# A minibinder against a halobacterial universal stress protein

The target was a nucleotide-binding universal stress protein of the UspA family, from Halobacteria: MVVVAAVDRSDRAGRVITEAVALGGAFGEPVHVLHSMKRSTFVDLGVRTAEDGDPVTLDDVRAYGRKVAKDAMEAAGIDADDADGEGDDLPPIERVGLVGDPEEEIVKYAEREDARYIIVLGRKQSPTAKAIFGSVAQSVLLNAPCSVVAPPRALPE

The starting design was an 87-residue minibinder: DNDIEENLKIVKIKADSLEEAVKTAKKLQEIFRKLYGRPIWVAVLVEVPGEPNVWVYISKDGNIHVTPPPSKDLLDILKILKKLDEQ

The two are predicted to dock like this:
């Protein structure tokens, strides 16, 4: 079983990883850090790069997602290049780049990998906002095959 | 008050029973309490196959309240947890 950490490029991505590592350590399970490029973004990028004669491939997008995950790990104070876990007390961490709408791809990945937990970002909102979650986190909560941890919002900024 | 809002974890737990879900929620609460060095409150949407969903609210001191799924409003969750802290 694994702990899935779903990250974006926001400055809150490091917290998602910190929480996922705490759970992975507590349950003795590896952490998979995911980033999924939106389908619309991939299509737009594909059109532009095809016009330049060097069309983006799925492998390019997967590598980009692994880079986003690497940046999130570094924001959490974890050296992504030291992947063999020489830091002791760290669970194994794998970086994964996906293509597709995040709310769908996170759930599909969790099903495929038999995830124990999914950690997702809550929506950043004003103090008076009544919405607890952003659309991605809400969709993951409703549809996930496993337990989900989603902070109501990232506090403080 | 502000402490609850800043230190609340909202989770969904899929479990075989309510008792299992409460055990898991308390374990998560302790993991995050140790991680942050601060009191943690937990509000849990519990899904048990074949049973209606319920909310479980756990205060920083371990006081527990269970309701049918009444509302998705953050203010309702905070009110329930504040009342639990007064016990």
């Amino acid at each position: 079983m694994v702990v899935v950490a779903a990250v974006d490029r926001s400055d809150r991505a490091g917290r998602v990883i910190t929480e996922a590592v705490a759970l992975g350590g507590a349950f003795g399970e590896p952490v998979h850090v995911l980033h999924s490029m939106k389908r619309s973004t991939f299509v737009d990028l594909g059109v532009r790069t095809a016009e330049d004669g060097d069309p983006v491939t799925l492998d390019d997008v997967r590598a980009y997602g692994r880079k986003v995950a690497k940046d999130a790990m570094e924001a959490a104070g974890i050296d992504a290049d030291d992947a063999d876990g020489e830091g002791d007390d760290l669970p194994p961490i794998e970086r994964v780049g996906l293509v597709g709408d995040p709310e769908e791809e996170i759930v599909k990945y969790a099903e495929r990998e038999d995830a124990r937990y999914i950690i997702v970002l809550g929506r950043k909102q004003s103090p008076t906002a009544k919405a607890i979650f952003g659309s991605v986190a809400q969709s993951v909560l409703l549809n996930a095959p496993c337990s989900v941890v989603a902070p109501p919002r990232a506090l403080p900024e | 008050d502000n402490d609850i809002e800043e230190n609340l974890k909202i989770v969904k737990i899929k479990a075989d029973s309510l008792e299992e879900a409460v055990k898991t929620a308390k374990k998560l609460q302790e993991i995050f309490r140790k991680l942050y060095g601060r009191p943690i409150w937990v509000a849990v949407l519990v899904e048990v196959p074949g049973e209606p969903n319920v909310w479980v609210y756990i205060s920083k001191d371990g006081n527990i309240h269970v309701t049918p799924p009444p509302s998705k409003d953050l203010l309702d969750i905070l009110k329930i947890l504040k009342k639990l802290d007064e016990q």

The site centred on the target's strand from S147 to A150, which paired with the binder's first strand. The binder's second helix lay against a target helix bearing E19, A22, L23, A26 and F27, while its third helix reached I132 in a target loop. All structures and binding outcomes here were predicted by computation, and none was measured experimentally.

## The paired strand and the loop before the third helix

K to P at position 12 gave a much poorer predicted binder. In the binder's first strand, K12 had made a main-chain hydrogen bond with target V148, lain against L141 and bonded to the backbone of L141 and A144. The proline variant could not be placed reliably on the target. Proline has no amide hydrogen and restricts the backbone, so it probably disrupted the strand pairing.

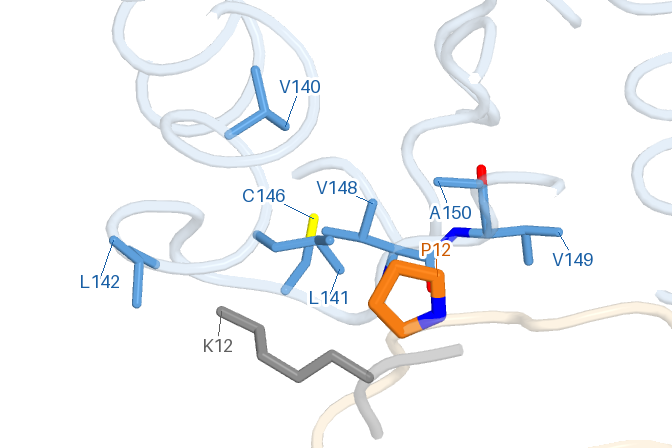
K to P at position 12, laid onto the earlier pose near target L141 and V148, with the old side chain gray, the new one orange and target residues blue. Each close-up shows one of several predicted models, with close polar atoms joined by dashes; a bond that most other predictions lack is treated as absent in the text.

With D to S at position 73, the design became a better predicted binder. The aspartate, in the loop before the third helix, had only grazed target K130 and I132, and the serine made no persistent contact, so the contacts did not explain the gain. S73 was carried forward in the best design so far.

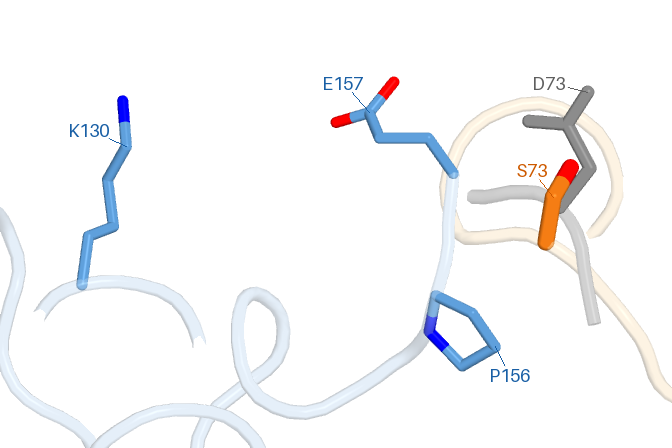
D to S at position 73, with target K130, P156 and E157.

## The second helix

Combining I to F at position 31 with Y to K at position 36 produced a poorer predicted binder. F31 covered target A22, L23 and A26 as the isoleucine had, but K36 gave up the tyrosine's hydrogen bond and packing with target E19 and formed no steady salt bridge in return. Binder V11, K14 and K27 also lost packing contacts. Removing the tyrosine was a plausible cause, though neither substitution was tested alone.

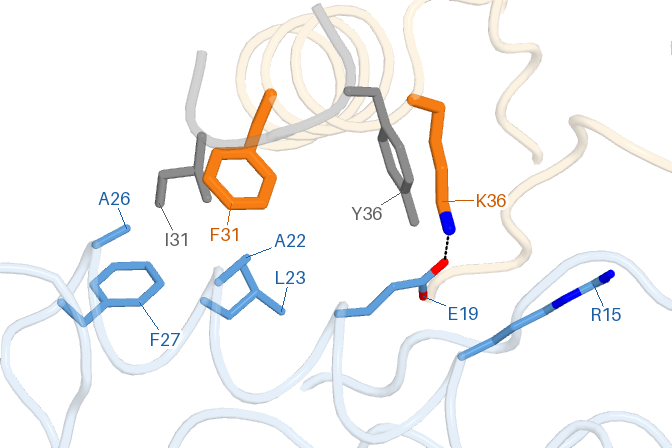
I to F at position 31 and Y to K at position 36, with target E19, A22, L23 and A26.

I to F at position 31, paired with L to Y at position 35, also made a poorer predicted binder. F31 kept the same partners, while Y35 retained target T18 and A22 but lost the leucine's contact with E19. Binder K14 and K27 no longer lay against target C146 and F27, respectively. Two aromatic rings may have been too bulky for closely apposed helices.

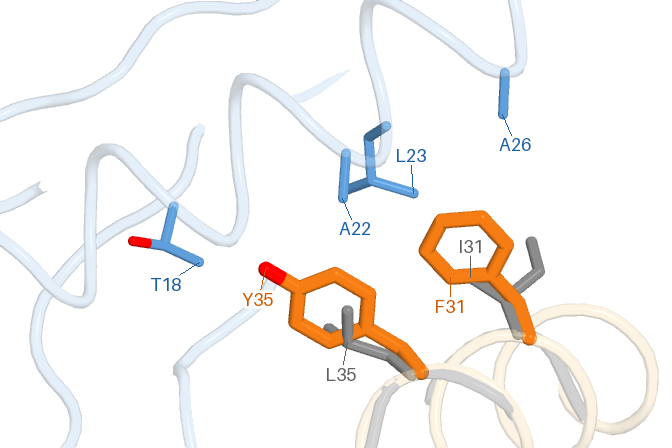
I to F at position 31 and L to Y at position 35, with the old binder laid onto the new pose beside target T18, A22, L23 and A26.

On its own, L to Y at position 35 yielded a poorer predicted binder than the best design so far. Position 35 again lost its packing against target E19, as did binder Y36. Binder K14 traded its contact with target C146 for a hydrogen bond to the A144 backbone, and binder I31 reached target F27, but binder K9 came near the like charge of target R15. The tyrosine was thus enough to do harm, perhaps because its larger, polar ring shifted the helix.

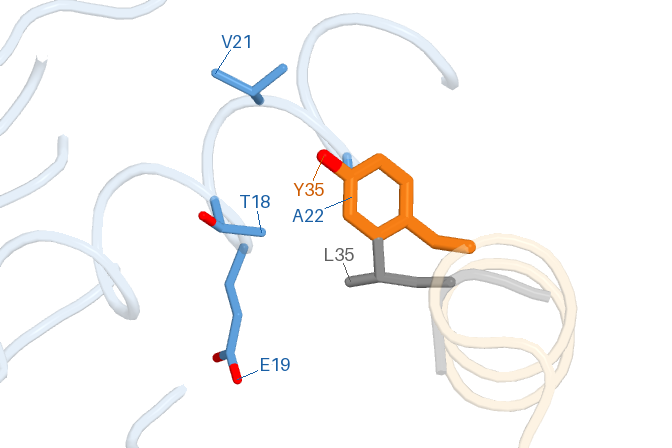
L to Y at position 35, with target T18, E19, V21 and A22.

L to I at position 28 left predicted binding about the same. The leucine had touched target L23 and Y117, whereas the isoleucine kept only Y117, and binder I31 picked up target F27. A hydrophobic side chain of equal size seemed to serve about as well, and L28 was retained.

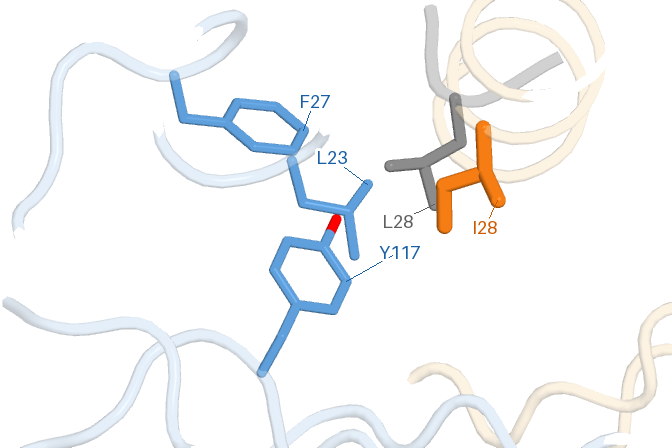
L to I at position 28, with target L23, F27 and Y117.

## The first strand and its surroundings

The variant with L to F at position 8 was a much poorer predicted binder. L8, in the binder's first strand, had rested against target P152, which the phenylalanine only brushed. A new contact between binder L74 and target L155 did not compensate. The rigid ring may have fitted badly here, although the small change in contacts hardly accounted for so large a loss.

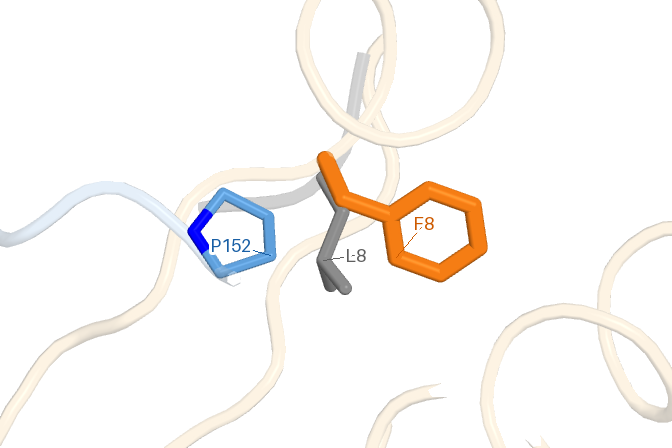
L to F at position 8, with target P152.

L to V at position 8 together with F to R at position 32 gave a far poorer predicted binder. Previously, binder L8 had met target P152, and F32 in the second helix had lain against target E19 and V149. The variant had no dependable bound arrangement. Burying an arginine beside V149 would probably be costly, but the shorter side chain at position 8 could also have contributed.

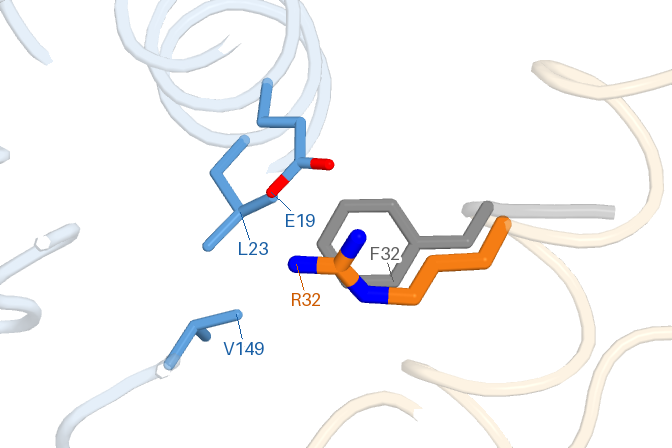
F to R at position 32, laid onto the earlier pose near target E19, L23 and V149.

K to L at position 9 made a better predicted binder. This strand residue gave up a salt bridge with target E19 for glancing contacts from V149 to P152, and binder V11 lost its packing on V149. In the binder's first helix, however, E5 gained a hydrogen bond from its backbone to target R123, and E6 gained a main-chain hydrogen bond and a salt bridge with target R153. Leucine may have suited the nonpolar stretch of the target and let that helix settle closer. L9 joined S73 in the best design so far.

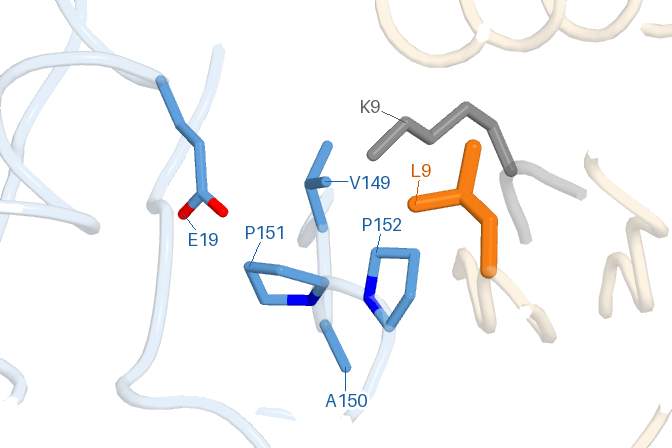
K to L at position 9, with target E19 and V149 to P152.

Substituting V to N at position 11 and L to F at position 74 resulted in a poorer predicted binder. Like the valine, N11 only skimmed the target strand. In the third helix, F74 lost the leucine's hold on target I132, while elsewhere binder Y36 gained contact with target R15. Either that loss or asparagine's low preference for strands could have been responsible.

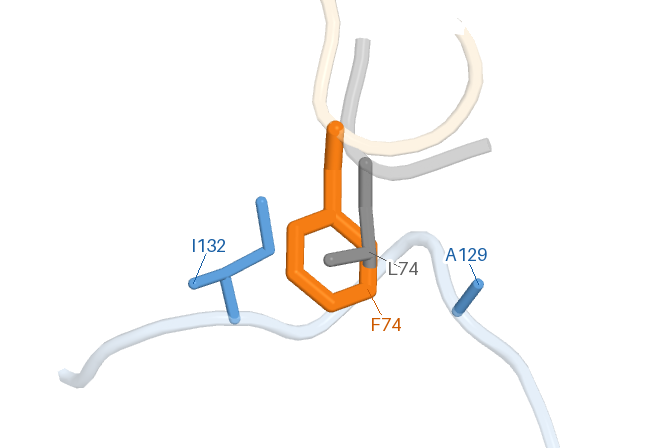
L to F at position 74, with target A129 and I132.

K to V at position 12 produced a comparable predicted binder and was not kept. The lysine's hydrogen bonds to the backbone of target L141 and A144 disappeared, along with its packing on V148, but the main-chain bond to V148 survived. Set beside the proline result, this suggested that the backbone mattered more here than the side chain.

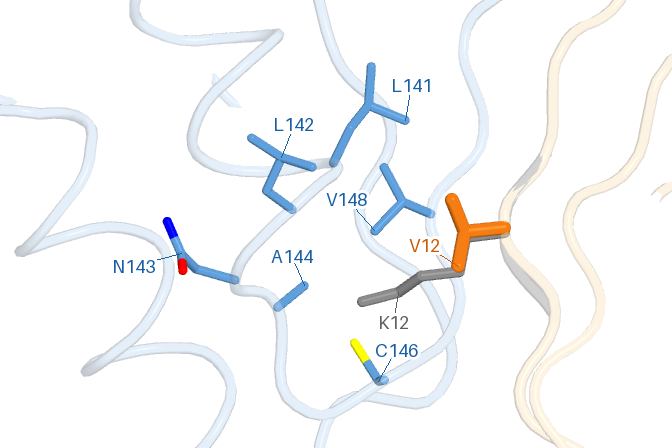
K to V at position 12, with target L141, A144 and V148.

I to L at position 10 with V to D at position 56 made no appreciable difference to predicted binding. L10 preserved the packing on target F133 and the main-chain bond with A150, and added contact with R123. Position 56, in the third strand, had no lasting target contact with either residue. Binder Y36 and R38 lost their interactions with target E157, so gains and losses may have balanced. Neither substitution was carried forward.

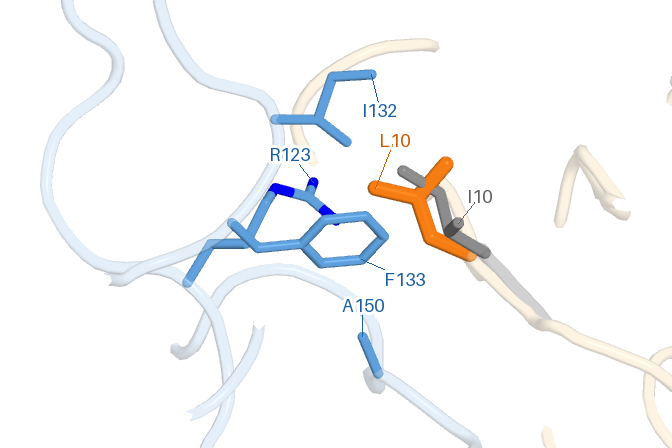
I to L at position 10, with target R123, I132, F133 and A150.

## The early turns of the second helix

After K to R at position 27, the design was about as good a predicted binder as before. Arginine lay against target F27 as lysine had, presumably because both have long aliphatic stems. Its extra hydrogen bond to the backbone of target A26 brought no clear benefit, and the lysine stayed.

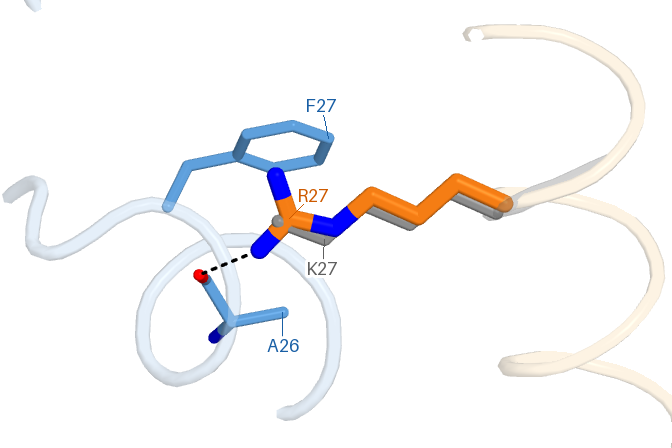
K to R at position 27, with target A26 and F27.

T to E at position 24 and P to K at position 69 together gave a better predicted binder. The threonine had scarcely reached target Y117, whereas the longer glutamate formed a hydrogen bond with it. Position 69, in a loop, had no stable target contact before or after. Binder V11 regained its packing on target V149, and binder L28 lost contact with target F27. The new hydrogen bond was the most visible explanation, but an effect of replacing the loop proline could not be excluded. Both substitutions entered the best design so far.

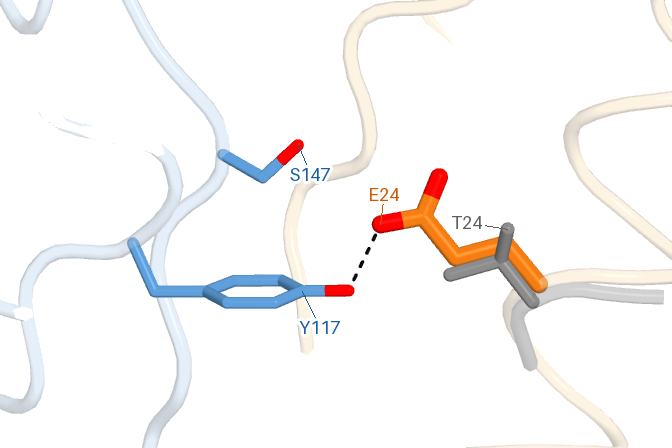
T to E at position 24, with target Y117 and S147.

## The third helix and the target loop

S to T at position 73 with L to F at position 74 left predicted binding essentially unchanged, and neither was kept. T73 remained at the fringe of target I132. F74 packed against target R123 and I132, where the leucine in this design had only grazed P127 and I132. This tolerance hinted that N11 had been the liability in the earlier pairing, although the backgrounds differed.

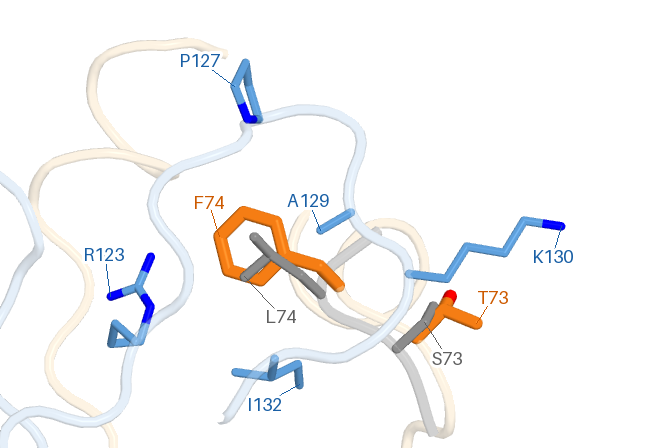
S to T at position 73 and L to F at position 74, with target R123, P127, K130 and I132.

The variant carrying S to E at position 73 and L to S at position 75 was a similar predicted binder to the best design so far, which it did not replace. E73 just reached target K130, S75 lost the leucine's faint contact with target T128, and binder Y36 gained packing on target R15. Since glutamate was tolerated, removal of negative charge seemed an insufficient explanation for the earlier gain at position 73.

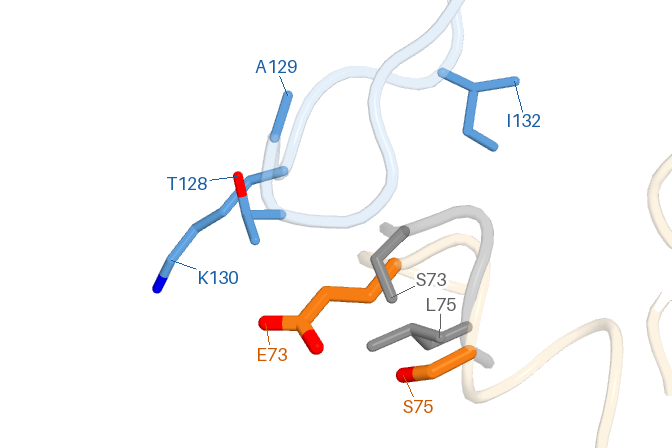
S to E at position 73 and L to S at position 75, with target T128, A129, K130 and I132.

L to E at position 75 gave neither a better nor a poorer predicted binder, and the leucine remained. The glutamate lost the light touch on target T128, again suggesting that this position contributed little to the interface.

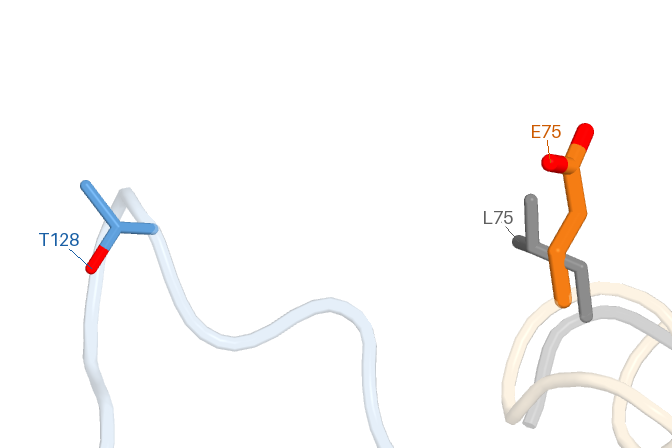
L to E at position 75, with target T128.

## The interface as a whole

The best design overall was a far better predicted binder than the start, with a confidently modelled interface. It carried K to L at position 9, T to E at position 24, P to K at position 69 and D to S at position 73.

Its sequence was: DNDIEENLLIVKIKADSLEEAVKEAKKLQEIFRKLYGRPIWVAVLVEVPGEPNVWVYISKDGNIHVTPKPSKSLLDILKILKKLDEQ

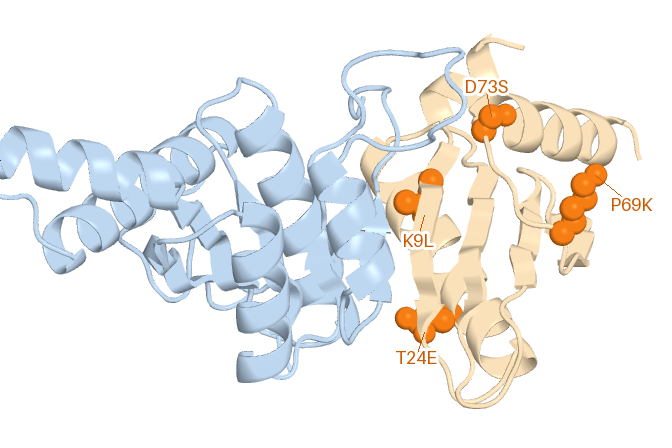
The final complex, with the target pale blue, the binder pale orange and side chains that differ from the start shown as orange spheres.

The predictions favored a binder strand that paired through positions 10 and 12 with target A150 and V148. Position 12 accepted lysine or valine, and position 10 appeared to accept isoleucine or leucine against target F133. Leucine was the preferred residue among those tried at positions 8 and 9, and valine at 11 covered target V149.

Along the second helix, the favored design had an aliphatic residue at 28, isoleucine at 31, phenylalanine at 32 and leucine at 35, with lysine or arginine at 27 against target F27. Hydrogen bonds flanked this hydrophobic face, from binder E24 to target Y117 and from binder Y36 to target E19. Positions 73 to 75 were more permissive, although serine was preferred to aspartate at 73.

The predictions argued most clearly against proline at 12, phenylalanine at 8 and tyrosine at 35. Arginine at 32, lysine at 36, phenylalanine at 31 and asparagine at 11 also warranted caution, though each appeared in a poorer predicted binder only alongside another substitution.